A helical surface that mixes hydrophobic side chains with charged and polar ones sets a binder two tasks: to cover the nonpolar patches, and to find partners for the polar groups it takes out of water. The 10 kDa anti-sigma factor from Gelderlandvirus presents such a site, approached here with a 118-residue nanobody. All structures and binding effects described are computed rather than measured, and may be mistaken.

The target sequence is: MTKFEVAREVVTIASLLIKFGRDDIVDKRDNFIAFINETMSGDKNWKRLNQSNFRKIISDLTVEEKGMLVEEFNEGFEDVYRHLTMHTNK

The starting nanobody is: QVQLVESGGGLVQPGGSLRLSCAASGFNFSSAWMTWVRQAPGKGPEWIAVITNFGESLRTDSTKGRFTISRDNAKNTLYLQMTSLKPEDTALYYCAKIILGKGGKDYRGPGTQVTVSS

Numbering runs sequentially along each chain and follows no antibody scheme. In the starting model, binder Trp33 in CDR1 lies against target Ile13, Leu16, Phe35 and Thr39. Binder Trp47, Val50, Leu58 and Thr60 gather around target Phe20. From CDR2, Thr52, Asn53, Phe54 and Glu56 cover the target helix bearing Phe35, Glu38 and Thr39, while CDR3 meets target Arg8 and Thr12. Each variant is made from, and compared with, the best design so far, called the reference.

Once L58K+G101A+K102A is introduced, binding is expected to decrease sharply relative to the starting design. The variant cannot be placed reliably on the target. Binder Leu58 originally rests against target Leu17, Phe20 and Arg22, where lysine would bring a charge to a nonpolar patch beside another cation. That is a plausible penalty, but it cannot be separated from the two CDR3 mutations.

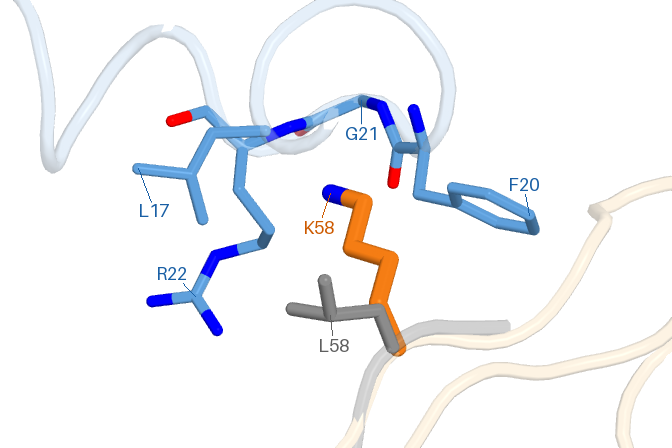
L58K is laid onto the reference pose near target Leu17, Phe20 and Arg22, with the old side chain gray, the new one orange and target residues blue. Only one of the repeated predictions is pictured each time, with dashes for its possible hydrogen bonds; a bond that most other predictions lack is treated as absent in the text.

With N53S+E56P+K102G, predicted affinity falls steeply, and no dependable binding geometry emerges. In the reference, binder Asn53 hydrogen-bonds to the backbone of target Thr39, and binder Glu56 forms a salt bridge with target Arg22. Serine has less reach than asparagine, while proline removes the charge and constrains the loop, so both interactions are probably at risk.

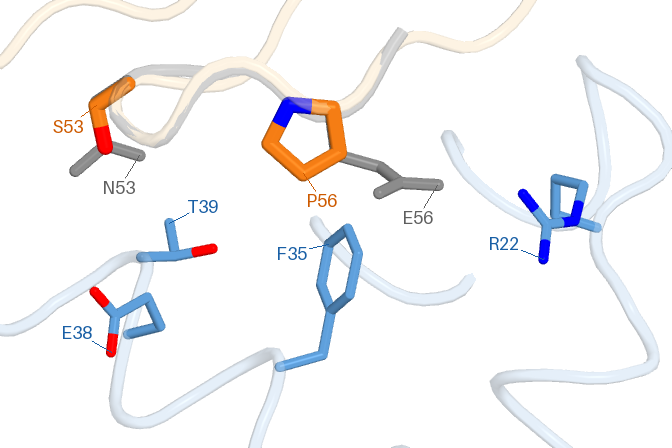
E56P and N53S are laid onto the reference pose beside target Arg22, Phe35, Glu38 and Thr39.

The G101N variant should bind more tightly than the reference. Binder Gly101 makes backbone hydrogen bonds to target Arg8 and Thr12, whereas Asn101 only grazes target Arg8 and Glu9, so the local contacts do not explain the gain. Elsewhere, binder Trp33 acquires a hydrogen bond to target Thr39, which suggests a small adjustment in how the nanobody sits. G101N is carried forward.

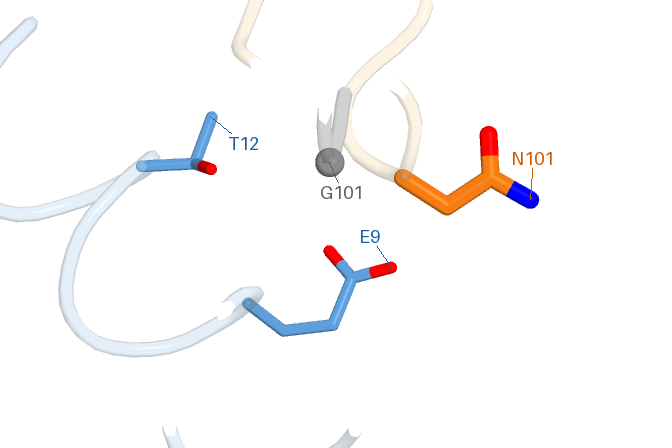
G101N is shown with target Glu9 and Thr12.

The computed effect of W33Q+F54Y+L100H on binding is strongly unfavorable. The nanobody adopts a different pose, in which its His100 hydrogen-bonds to target Ser15 and contacts Leu16 and Phe73. Binder Gln33 now meets target Thr12 and Leu16, and binder Tyr54 meets target Glu9. Both positions have left target Phe35 and Thr39, and the new contacts apparently cannot replace that aromatic packing.

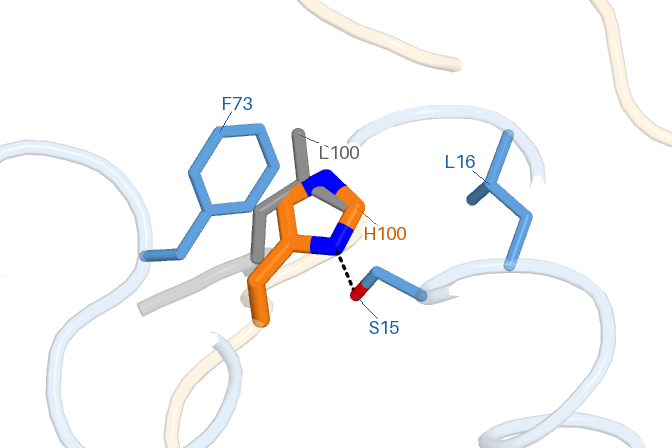
L100H is shown with target Ser15, Leu16 and Phe73, with the earlier binder laid onto the variant's pose.

When E56S+N101G is considered, binding is expected to drop far below that of the reference, and the model settles on no clear complex. Serine cannot reproduce the salt bridge from binder Glu56 to target Arg22, and offers less surface to target Phe35. Because N101G also undoes the earlier gain, the cost of losing the glutamate alone is unknown.

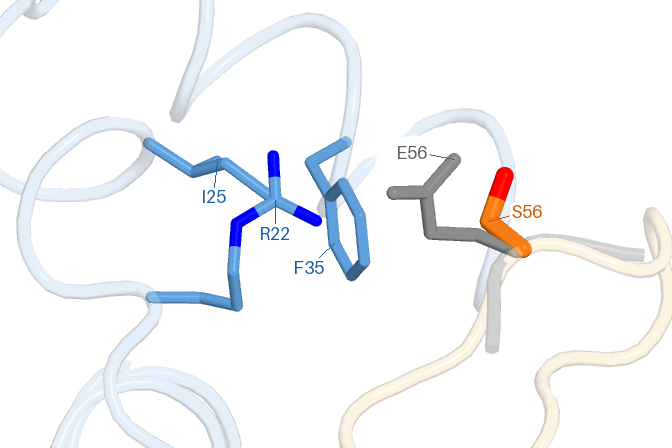
E56S is laid onto the reference pose near target Arg22, Ile25 and Phe35.

Modified by F54L+G103N, the binder loses much of its predicted affinity. Binder Phe54 spans target Phe35, Glu38 and Thr39, but Leu54 reaches only Glu38. Binder Trp33 also loses its hydrogen bond, and binder Glu56 its contact with target Phe35. The new Asn103 bonds to the backbone of target Glu72 and lies against Phe73, making the missing ring the likelier cause.

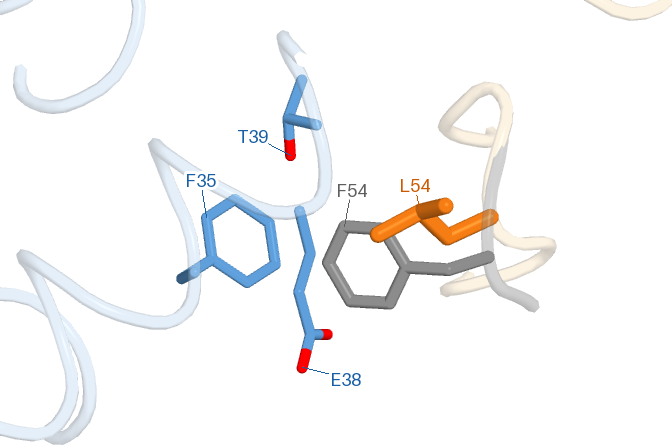
F54L is shown against target Phe35, Glu38 and Thr39.

The N53S variant should bind far less tightly than the reference, and its position on the target is uncertain. In the current reference, binder Asn53 hydrogen-bonds to the backbone of both target Glu38 and Thr39. This single mutation shows that polarity alone does not suffice in the model. Backbone groups have little freedom to move toward a partner, and a short hydroxyl probably cannot span what the amide does.

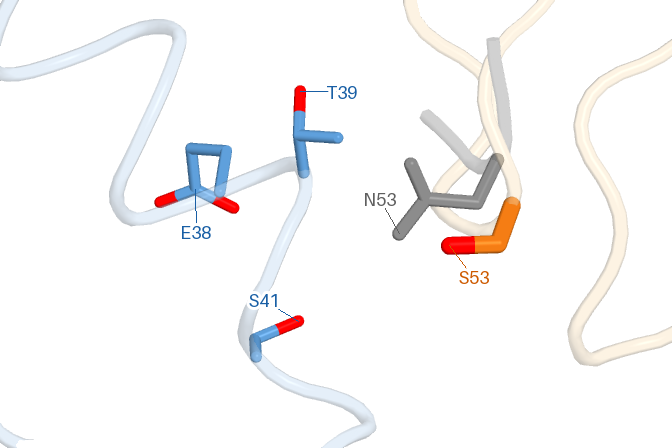
N53S is shown with target Glu38, Thr39 and Ser41.

For N53S+L58P, the predicted effect is heavily unfavorable, with no trustworthy pose. N53S could account for this unaided. Proline may add to the damage by distorting the binder strand and withdrawing the Leu58 side chain from target Leu17 and Phe20.

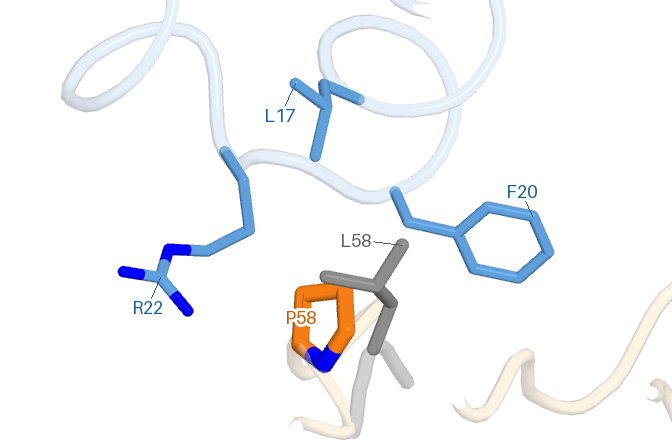
L58P is laid onto the reference pose beside target Leu17, Phe20 and Arg22.

Once N53V+G103H is made, binding is expected to decrease greatly, and the new contacts cannot be assigned. Valine is close to asparagine in size, but its branched hydrocarbon side chain cannot hydrogen-bond to the target backbone. Binder Gly103 only skims the target, and the contribution of histidine there is unresolved.

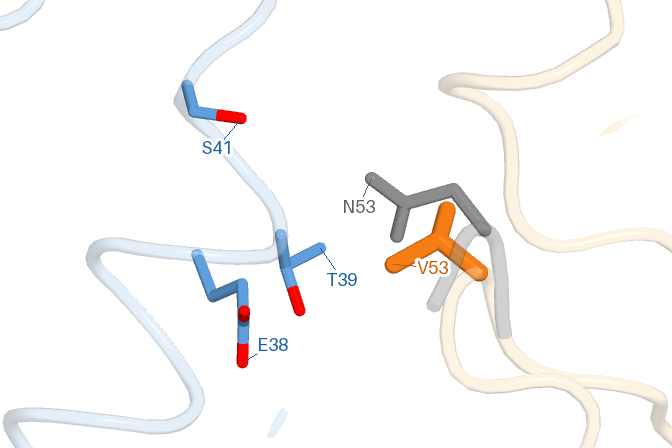
N53V is shown near target Glu38, Thr39 and Ser41.

Through V50I+G103Y+D106I, the binder's predicted affinity rises. Binder Ile50 keeps the valine's contact with target Phe20 and extends to Leu16. Binder Tyr103 lies against target Ser15 and Phe73, where glycine has no side chain to offer. Binder position 106 makes no lasting contact before or after. Added packing is a reasonable explanation, although no one mutation can be credited, and all three enter the reference.

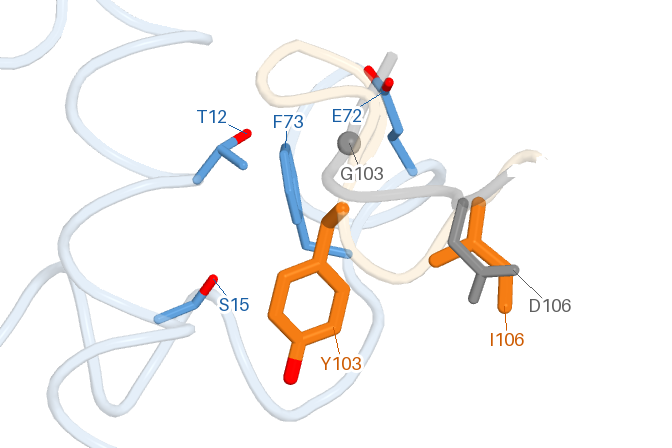
G103Y and D106I are shown with target Thr12, Ser15, Glu72 and Phe73.

The N53H+R59I+K102R variant should bind much more weakly than this new reference, and it yields no reliable complex. Binder Arg59 and Lys102 are only marginally in contact with the target, so suspicion falls on position 53. Histidine can form hydrogen bonds, but its ring may not fit where the amide meets the target backbone.

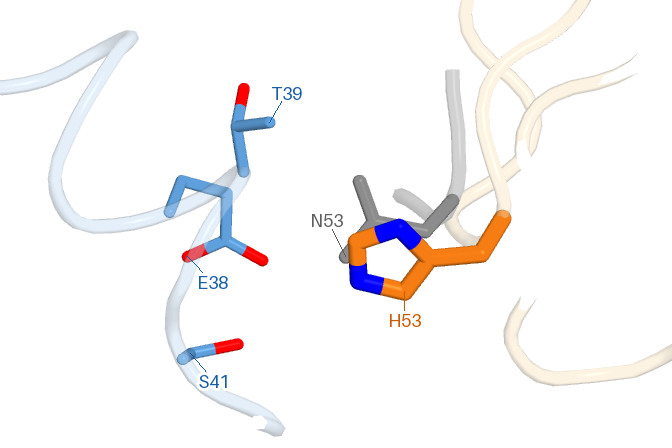
N53H is shown beside target Glu38, Thr39 and Ser41.

Made alone in the present reference, N53S again has a strongly unfavorable computed effect and leaves the pose undetermined. The added packing at binder positions 50 and 103 apparently cannot make up for the bonds from binder Asn53 to target Glu38 and Thr39.

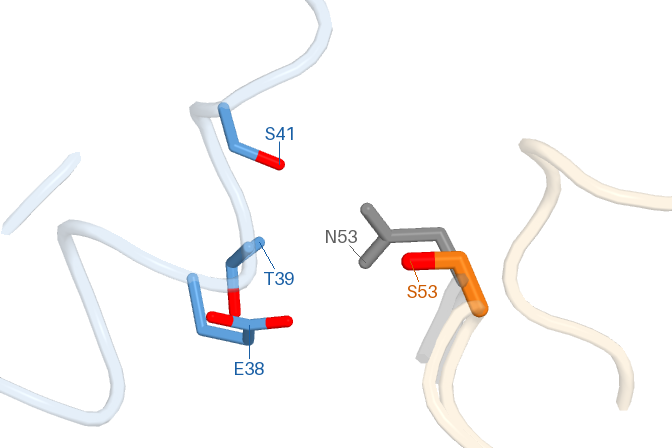
N53S is drawn with target Glu38, Thr39 and Ser41.

With N53F+E56R+R59K in place, binding is expected to decline severely, and no convincing arrangement is found. Phenylalanine puts bulk without hydrogen-bonding ability at binder position 53. Arginine at binder position 56 would face target Arg22 with a like charge, turning attraction into repulsion. Either could be responsible.

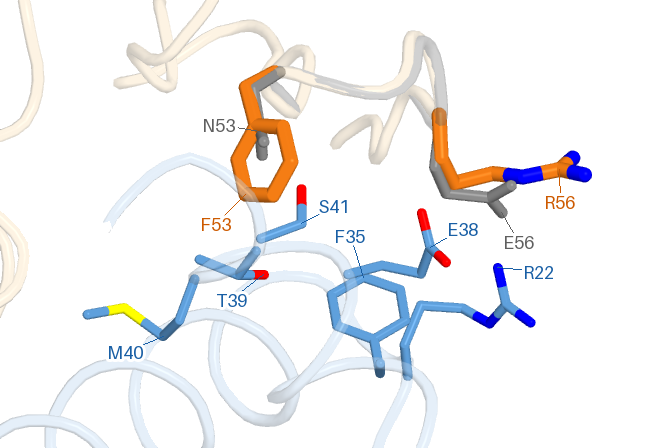
E56R and N53F are laid onto the reference pose near target Arg22, Phe35, Glu38 and Thr39.

When the binder carries N53S+Y103G, its modelled affinity falls a long way. Here the contacts can be read: binder Ser53 merely brushes target Thr39 and makes neither backbone hydrogen bond. Binder Thr52 and Glu56 also lose contact with target Phe35, consistent with Asn53 holding the surrounding loop in place. Binder Gly103 gains a backbone hydrogen bond to target Glu72 but gives up the tyrosine's packing.

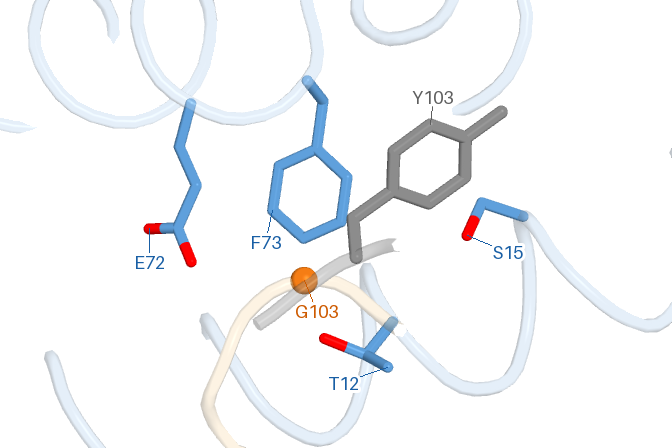
Y103G is shown with target Thr12, Ser15, Glu72 and Phe73.

The F54K+Y103G variant should hold the target far less tightly than the reference does. Lysine might seem a natural partner for target Glu38, yet binder Lys54 only lies against it, forming no salt bridge and losing target Phe35 and Thr39. Binder Trp33, Asn53 and Glu56 lose interactions too, and Gly103 makes only glancing contact. Both CDR2 and CDR3 appear to loosen.

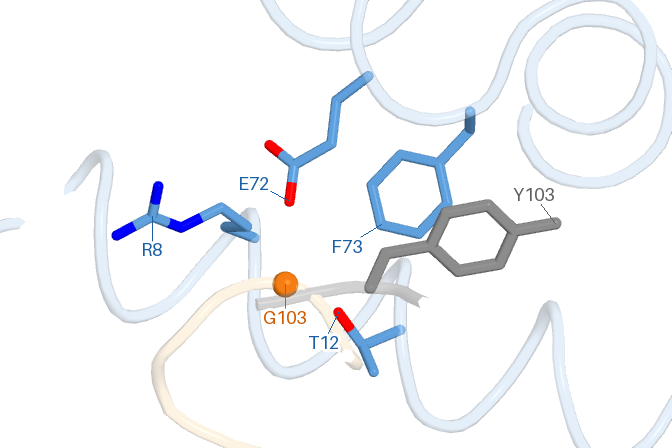
Y103G is shown near target Arg8, Thr12, Glu72 and Phe73, with the earlier binder laid onto the variant's pose.

The predicted effect of S57I+Y103M is favorable. Binder Met103 keeps the contact with target Phe73 and exchanges Ser15 for Glu72, perhaps because a flexible chain follows this surface better than a rigid ring. Binder position 57 has no persistent target contact as either residue, so any contribution is probably indirect. The gain comes even though binder Ile50 loses target Leu16, and both mutations are carried forward.

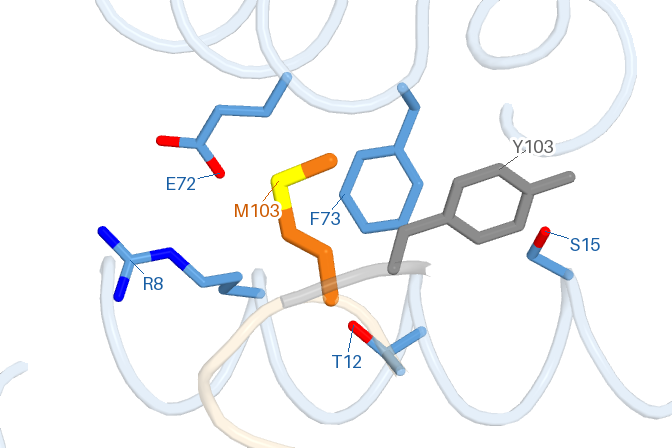
Y103M is shown among target Arg8, Thr12, Ser15, Glu72 and Phe73.

Once R59L+G104Y is added, binding is expected to decrease, though less drastically than in the earlier losses. Binder Tyr104 hydrogen-bonds to target Ser15 and rests on Leu16, while binder Leu59, like the arginine, hardly meets target Phe20. Binder Leu58 gains contact with target Arg22, but binder Trp47 loses target Lys19. These contacts do not readily explain the decline.

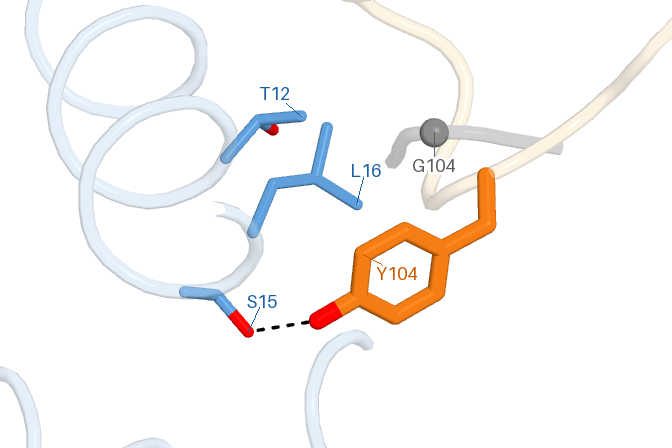
G104Y is shown with target Thr12, Ser15 and Leu16.

With F54H, predicted affinity falls sharply. Binder His54 keeps contact with target Glu38 and hydrogen-bonds to its backbone, but no longer covers Phe35 or Thr39. Binder Trp33 loses target Ile13 and its bond to Thr39, and binder Trp47 loses target Lys19. This isolated mutation suggests that the larger, nonpolar ring supports the wider interface and is worth more than the added hydrogen bond.

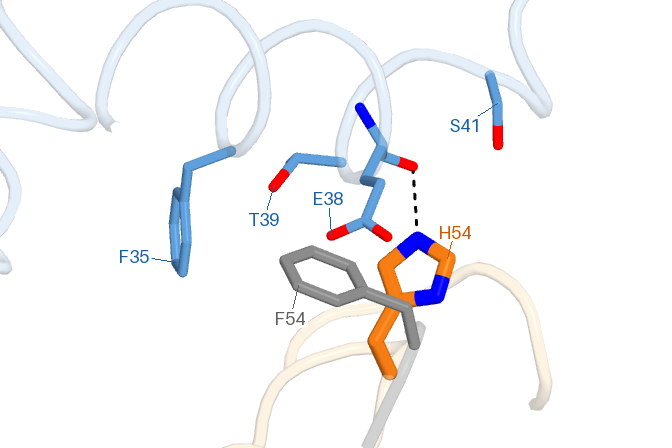
F54H is shown against target Phe35, Glu38, Thr39 and Ser41.

The best design of the series carries V50I+S57I+G101N+G103M+D106I relative to the start. It is predicted to bind far better, and its interface is modelled with confidence.

Its sequence is: QVQLVESGGGLVQPGGSLRLSCAASGFNFSSAWMTWVRQAPGKGPEWIAIITNFGEILRTDSTKGRFTISRDNAKNTLYLQMTSLKPEDTALYYCAKIILNKMGKIYRGPGTQVTVSS

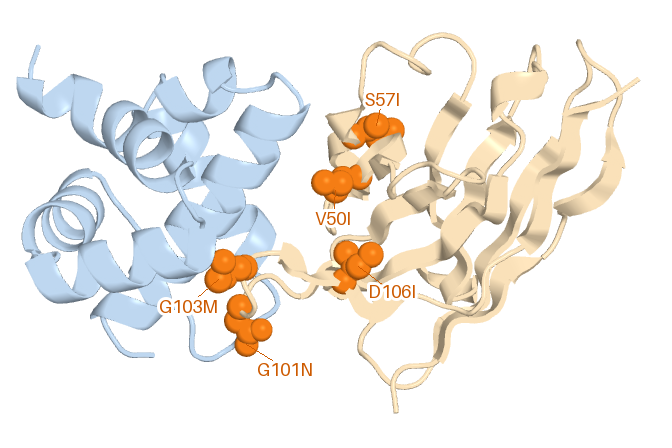
The whole final complex is shown with the target pale blue, the binder pale orange and the side chains that differ from the start as orange spheres.

The predictions favor a binder that combines aromatic packing with a well-placed amide at the target helix bearing Phe35, Glu38 and Thr39. Binder Asn53 bonds to the backbone there and Phe54 covers the adjacent surface, and single mutations support both choices. Binder Trp33 links this patch to target Ile13 and Leu16, while the acidic Glu56 pairs with target Arg22. Around target Phe20, the favored design places binder Trp47, Ile50, Leu58 and Thr60. The case for these further residues rests on modelled contacts and, for some, on combined mutations.

CDR3 appears to allow more variation. The predictions favor binder Asn101 over glycine, and a sizeable, largely nonpolar residue such as Met103 against target Glu72 and Phe73. In the final model, binder Leu100 and Asn101 also make backbone hydrogen bonds to target Thr12 and Glu9, respectively.

The changes to avoid, on these predictions, are replacing the amide at binder position 53 and putting a smaller or more polar residue at 54. Variants that remove Trp33, lose the negative charge at 56, or bring lysine or proline to 58 also fare poorly. New hydrogen bonds from CDR3 rescue none of the variants in which the packing around target Phe35 is disturbed.